A binder for this site on the O-linked GlcNAc transferase from Brachyspira had to cover a largely helical surface of mixed chemistry, where aromatic and aliphatic side chains lay among amides and charges. Burying the nonpolar groups without stranding the polar ones was the chemical problem. All structures and binding effects described here came from calculation, not experiment.

Target sequence: MISEENKYFYSALSNIQNKKYDEAIGDLLKVIEIDNDNLDAYHNLARVYYEIKDYDKAIETYNKSIEIYPHDSDTYYYRAEVYMAKKDYDKAIEDLEKAIVKNKAYSDAYYLMSVAYRKKRNIKKLLNI

Starting nanobody: QVQLVESGGGLVQAGDSLRLSCAASGRSSNAVAMGWFRQALGKEREFVAVIELSTGSTYYTDSVKGRFTISRDNAKNTVYLQMNSLKPEDTAVYYCARIELERLSSGIYYLRNFYWGQGTQVTVSS

Folding the sequences together gives this model.
């Protein structure tokens, strides 16, 4: 669809570049209002929520993207990055496993999963000491 | 590295026309769109117009629809903004933009780079 929502999408990209995150959120929500299946808008919106450290809204937004298109390995990877930032390493690993099932060659997902396991191990060491 | 060179700004009277040009140089294989944004004194930079380089599709902010026309010459890596029926409220620095998106394996687009030109002043006197 080439209609009204694309002007808001390009406006959002400008606002993201200029770190005007509230304005970018408003623009991306407008895209979603016009086209509620717009995956580009959901993913960029989730990335903005991540940048402002609203991790709960970032997760909620990625959840909507997964409802629309559950087969995208990248969406699980990026939701895992949010779980890593929240220190929810079990949930991050769960999402990274899903990303790897959907793309066996996803090297960034294997790397991030190794980081998550190391973080879990370090927490366990601190608690056992 | 992409460089954008704008030209065509100036001082004009209300009702006049101007044509802005923006030439892109440097390496670019991921560009999706080029366009124009403007910043009036004391205001935030705002979207004016964009053209998608592959399809030729155009999008405009409401205040310029019917008066401004964006066009492209892909062979010259250049975009143009024809500004007709200029009004004093069109007074601003106009910035060329080149938008590069990273395409994920799923086809989803993320912003990779957003390049700005140096800006060209357009002043419309009453």
């Amino acid at each position: 669809m080439i209609s009204e929502e694309n002007k808001y999408f390009y406006s959002a990209l400008s606002n993201i570049q200029n770190k005007k995150y509230d304005e970018a959120i408003g623009d991306l929500l407008k895209v979603i209002e016009i086209d509620n299946d717009n995956l580009d808008a959901y993913h960029n919106l989730a990335r903005v929520y991540y940048e402002i450290k609203d991790y709960d809204k970032a997760i909620e937004t990625y959840n909507k993207s997964i409802e629309i298109y559950p087969h995208d390995s990248d969406t699980y990877y990026y939701r895992a990055e949010v779980y890593m930032a929240k220190k929810d390493y079990d949930k991050a690993i769960e999402d990274l496993e899903k990303a790897i099932v959907k793309n066996k060659a996803y090297s960034d997902a294997y790397y991030l999963m190794s980081v998550a396991y190391r973080k879990k191990r370090n927490i366990k060491k601190l608690l056992n000491i | 590295q992409v460089q954008l060179v704008e030209s065509g700004g100036g001082l004009v009277q209300a009702g006049d026309s101007l044509r802005l040009s923006c030439a892109a140089s440097g390496r670019s294989s991921n560009a999706v769109a080029m366009g124009w944004f403007r910043q009036a004194l004391g205001k935030e930079r705002e979207f004016v117009a964009v053209i998608e380089l592959s399809t030729g599709s155009t999008y405009y902010t409401d205040s310029v629809k019917g008066r401004f026309t964006i066009s492209r010459d892909n062979a010259k890596n250049t975009v143009y903004l024809q500004m007709n029926s200029l009004k004093p409220e069109d007074t601003a620095v106009y910035y060329c933009a080149r938008i590069e998106l990273e395409r994920l394996s799923s086809g989803i687009y993320y912003l990779r780079n957003f390049y700005w030109g140096q800006g060209t002043q357009v002043t419309v006197s009453s």

Residues were numbered sequentially along each chain, not by an antibody scheme. Edits refer to the nanobody, and each mutant was built from and compared with the best design so far, called the template.

In the starting model, the nanobody's A33 (CDR1), V50, E52 and Y59 (CDR2), and I99 (CDR3) surrounded target Y10. CDR3 also stretched from target D72 and D74, past H43 and N44, to L13 and Q17.

The CDR3 mutant Y109E+L111R was predicted to be harmful. In the template, Y109 lay against target D40 and made backbone hydrogen bonds to target D40 and N44, while L111 covered target L13 and I16. The mutant could not be placed reliably. A carboxylate beside an aspartate, or a charge on an aliphatic patch, may have been responsible.

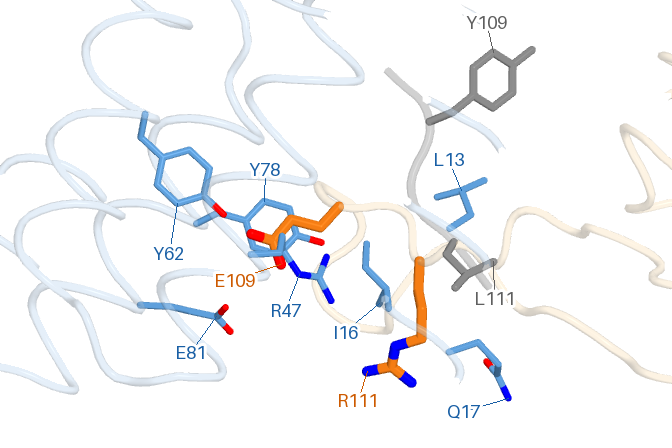
Y109E+L111R laid onto the template's pose near target L13, I16 and R47, with old side chains gray, new ones orange and target residues blue. In every panel, a dashed line is a polar contact in that particular model; the text goes by what most predictions agree on, which may be fewer bonds.

S106G+L111F, also in CDR3, was predicted to be harmful. Glycine removed the hydroxyl of S106, which had hydrogen-bonded to target D72, and phenylalanine put a rigid ring where leucine had met target L13 and I16. No dependable binding mode emerged, so the lost bond and the added bulk both remained possible causes.

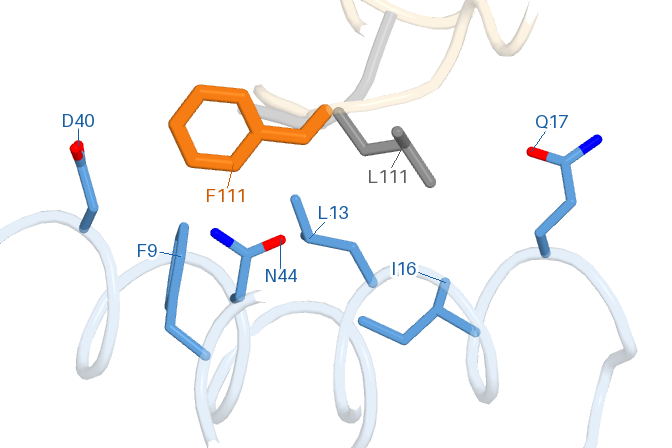
L111F with target F9, L13, I16 and Q17.

For V32Y+Y109L, the predicted effect was helpful. Position 32 in CDR1 only grazed target Y10 with either side chain. L109 kept the tyrosine's contact with target D40 and its backbone hydrogen bonds, suggesting that the ring was dispensable. Elsewhere, framework F47 gained contact with target S11, and binder L111 lost contact with target L13. These shifts did not explain the gain. Both edits entered the template.

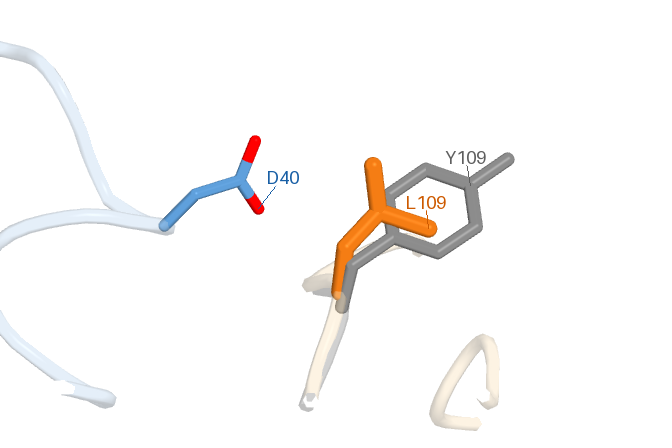
Y109L beside target D40.

T58W+L101I was predicted to be severely damaging. T58 in CDR2 had only brushed target I2, as L101 in CDR3 had target L13, and the mutant lacked a reliable pose. Such marginal contacts did not account for the loss, although a large indole or a β-branched side chain could have disturbed the loops.

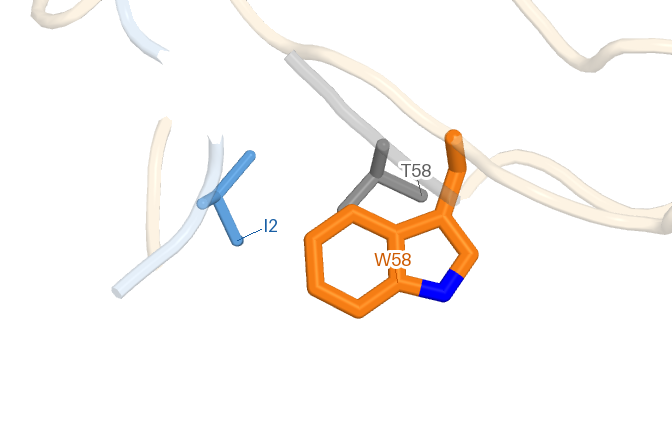
T58W near target I2.

The prediction for I108L+L109E was strongly harmful. I108 in CDR3 had rested on target L39 and H43, and leucine changed its shape but not its hydrophobicity. Glutamate again put a negative charge at the position facing target D40. The complex could not be modelled with confidence. Repulsion was a plausible cause, though neither mutant containing E109 isolated it.

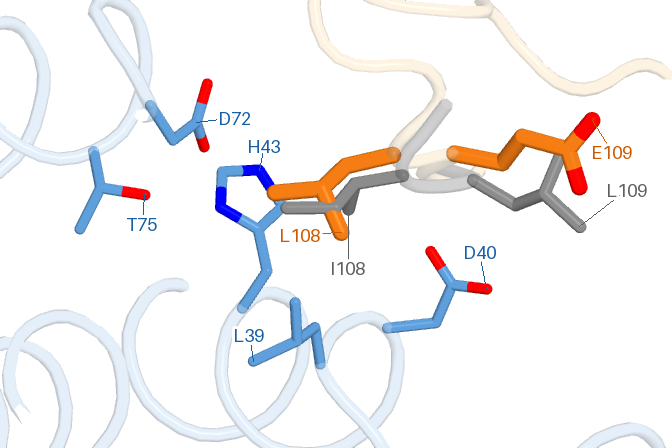
I108L+L109E with target L39, D40 and H43.

Y59H+I108R was predicted to be damaging. R108 stayed against target L39 and H43, adding a hydrogen bond to that histidine and a salt bridge to target D72. In CDR2, Y59 had contacted target I2, N6 and Y10 and hydrogen-bonded to N6, whereas the smaller H59 only lay against N6. The new polar bonds apparently did not offset that lost coverage or the cost of partly burying arginine.

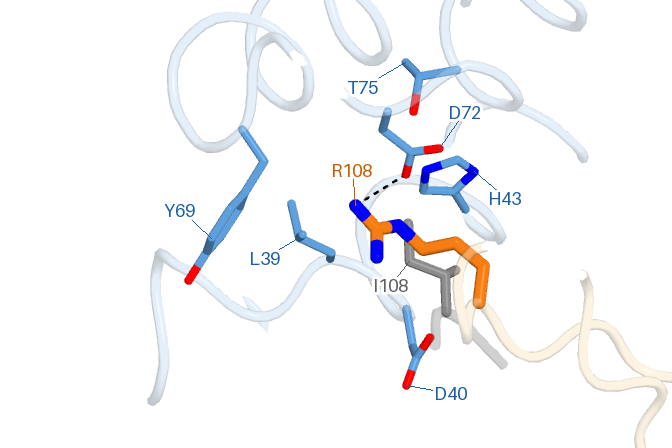
I108R with target L39, H43 and D72.

A33F+I108K was expected to be very harmful. A33 had met target Y10 with just a methyl group, so a phenyl ring may have crowded the tyrosine. Lysine replaced the branched hydrocarbon on target L39 and H43 with a flexible, charged chain. With no trustworthy pose, neither explanation could be checked.

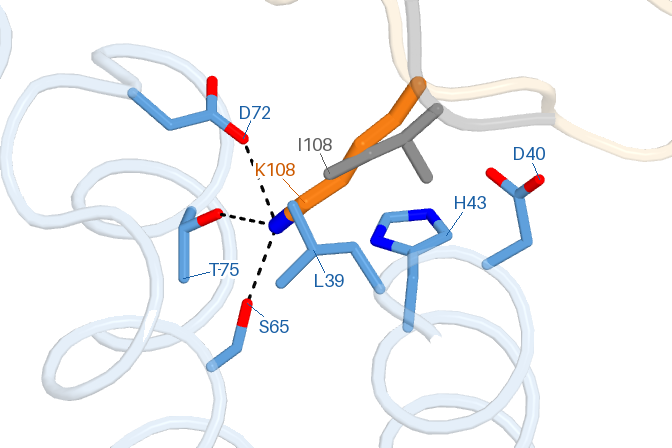
I108K with target L39, D40, H43 and D72.

The CDR3 pair Y110I+N113D was predicted to be highly advantageous. Y110 had hydrogen-bonded to target H43 and contacted target H43, N44, R47 and Y78. I110 kept only N44 and R47 as partners, while its neighbour L111 gained a backbone hydrogen bond to target N44. The smaller side chain may have let the loop settle more favorably. Position 113 had no persistent target contact before or after, but an indirect contribution could not be excluded. Both edits were carried forward.

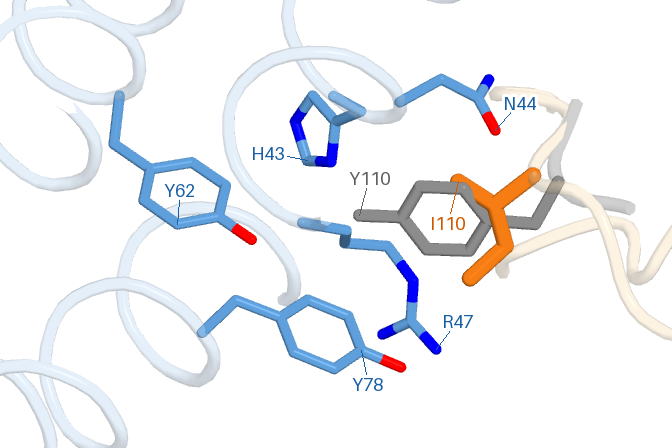
Y110I with target H43, N44, R47 and Y78.

Y59F+I99L was predicted to be strongly damaging. Without the hydroxyl, F59 kept target N6 and Y10 but no longer reached target S3. L99 touched target Y10, as isoleucine had. Binder L101 gained target L13, but binder A33 lost target Y10 and binder I110 lost target R47. The fit around the target tyrosine thus seemed sensitive even to conservative edits.

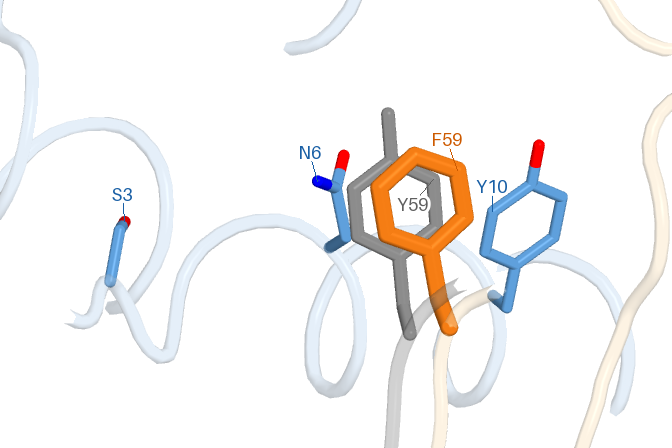
Y59F with target S3, N6 and Y10.

A large harmful effect was predicted for I108Y+I110Y. Y108 extended beyond target L39 and H43 to D72, and the restored Y110 recovered its hydrogen bond to target H43 and contact with target Y78. Binder L101 also reached target L13. However, backbone hydrogen bonds from binder S105 to target D74 and binder L111 to target N44 disappeared, as did a hydrogen bond from framework W116 to target N18. The rings may have displaced the loop from its anchors.

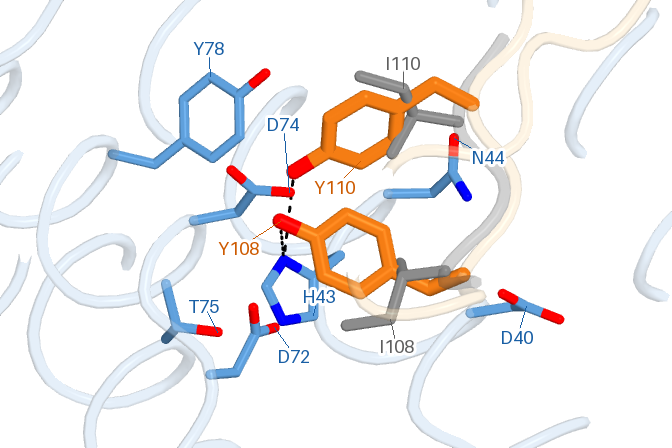
I108Y+I110Y with target H43, N44, D72, D74 and Y78.

I99S+L109F was computed to be severely harmful, and its pose was uncertain. Serine withdrew hydrocarbon that had lain against target Y10, while phenylalanine returned a ring to the position beside target D40. Because tyrosine had been accommodated at 109 earlier, the loss at 99 was the likelier cause, though it was not tested alone.

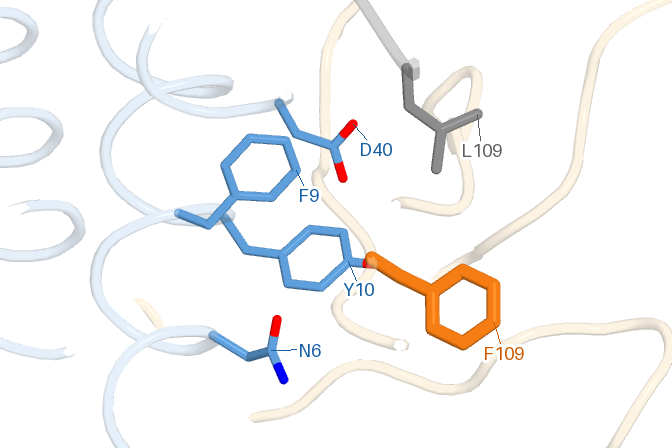
L109F laid onto the template's pose, with target N6, F9, Y10 and D40.

With E52Q+F114Q, the prediction was heavily damaging. E52 had hydrogen-bonded to target Y10, and F114 in CDR3 had covered target L13, S14 and Q17, with a backbone hydrogen bond to Q17. No credible complex was obtained. Glutamine is a weaker acceptor than glutamate and offers less nonpolar surface than phenylalanine, so either edit could have contributed.

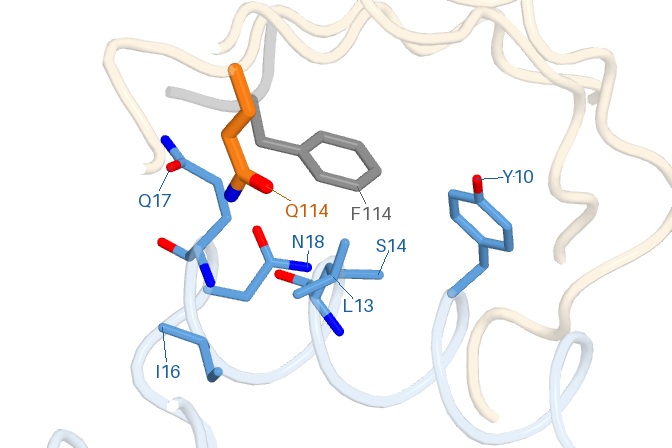
F114Q laid onto the template's pose near target L13, S14 and Q17.

V50I+L109N was predicted to be tolerated, with essentially no change. I50 met target Y10 as valine had. N109 preserved the contact with target D40 and the backbone bonds to target D40 and N44, and added a hydrogen bond to the aspartate. That bond may only have repaid the cost of desolvating the amide. The template was retained.

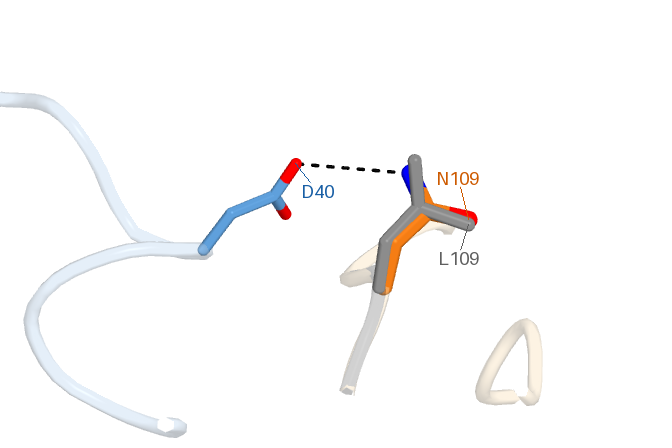
L109N beside target D40.

V50I+F114Y was predicted to be very damaging. The template's V50 touched target Y10 and its F114 covered target L13, S14 and Q17, but the mutant had no well-defined placement. Since V50I had been tolerated alongside L109N, suspicion fell on F114Y, whose hydroxyl may have lacked room or a partner.

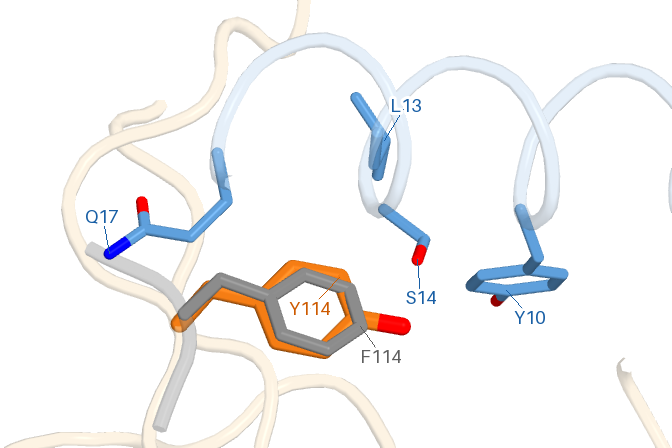
F114Y with target Y10, L13, S14 and Q17.

L101M+I110Q was expected to be harmful. M101 turned a glancing contact with target L13 into packing against target F9 and L13. Q110 gave up target N44 and R47 to contact and hydrogen-bond with target Y78. Binder L104 gained target H43, while binder A33 lost target Y10. The new contacts apparently did not compensate for those surrendered.

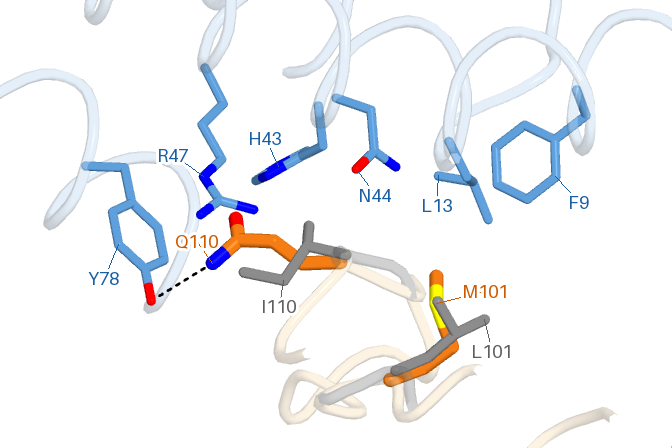
I110Q+L101M with target F9, L13, N44, R47 and Y78.

I108F+L111G was predicted to be markedly harmful. F108 kept target L39 and H43 and reached D72. G111, however, lost leucine's packing on target L13 and I16 and the backbone bond to target N44, leaving only faint contacts. Although binder L101 moved against target L13, framework E44 lost its salt bridge to target K20 and framework W116 its bond to target N18. Removing the leucine probably uncovered the aliphatic patch and loosened the loop, though the ring may have shared the blame.

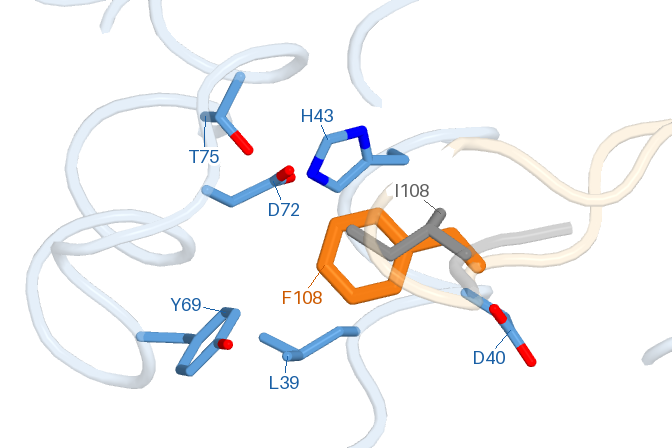
I108F with target L39, H43 and D72.

The best design overall was V32Y+Y109L+Y110I+N113D. It was predicted to bind far better than the starting nanobody, with moderate confidence in the modelled interface.

Final nanobody: QVQLVESGGGLVQAGDSLRLSCAASGRSSNAYAMGWFRQALGKEREFVAVIELSTGSTYYTDSVKGRFTISRDNAKNTVYLQMNSLKPEDTAVYYCARIELERLSSGILILRDFYWGQGTQVTVSS

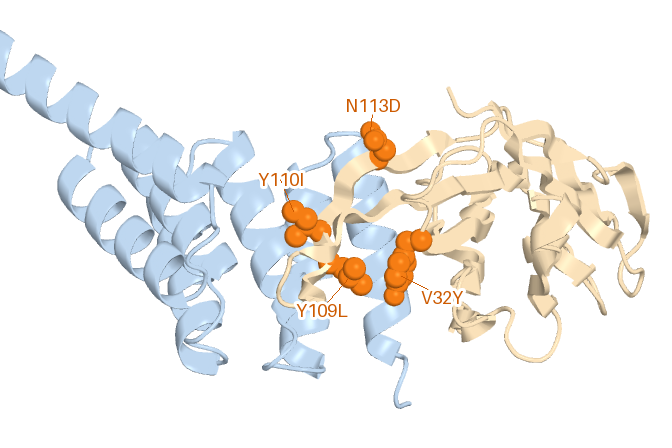
The final complex, with the target pale blue, the nanobody pale orange and side chains that differ from the start as orange spheres.

Because edits came in pairs, preferences at single positions remained inferences. Around target Y10, the predictions favored a small binder residue at 33, valine or isoleucine at 50, a glutamate acceptor at 52, tyrosine at 59 and isoleucine at 99. On the patch around target L13, they favored binder L111 and F114. Compact, branched isoleucines were preferred at binder 108, against target L39 and H43, and at binder 110, against target N44 and R47. Binder 109 accepted leucine or asparagine, with backbone bonds to target D40 and N44 intact. Polar anchors completed the modelled interface: binder S105 and S106 met target D74 and D72, while framework E44, D62 and W116 met target K20, K7 and N18. The predictions argued against an acid facing target D40, rings or positive charges at binder 108, and departures from L111 or F114. They favored a close fit with preserved backbone hydrogen bonds over additional side-chain contacts.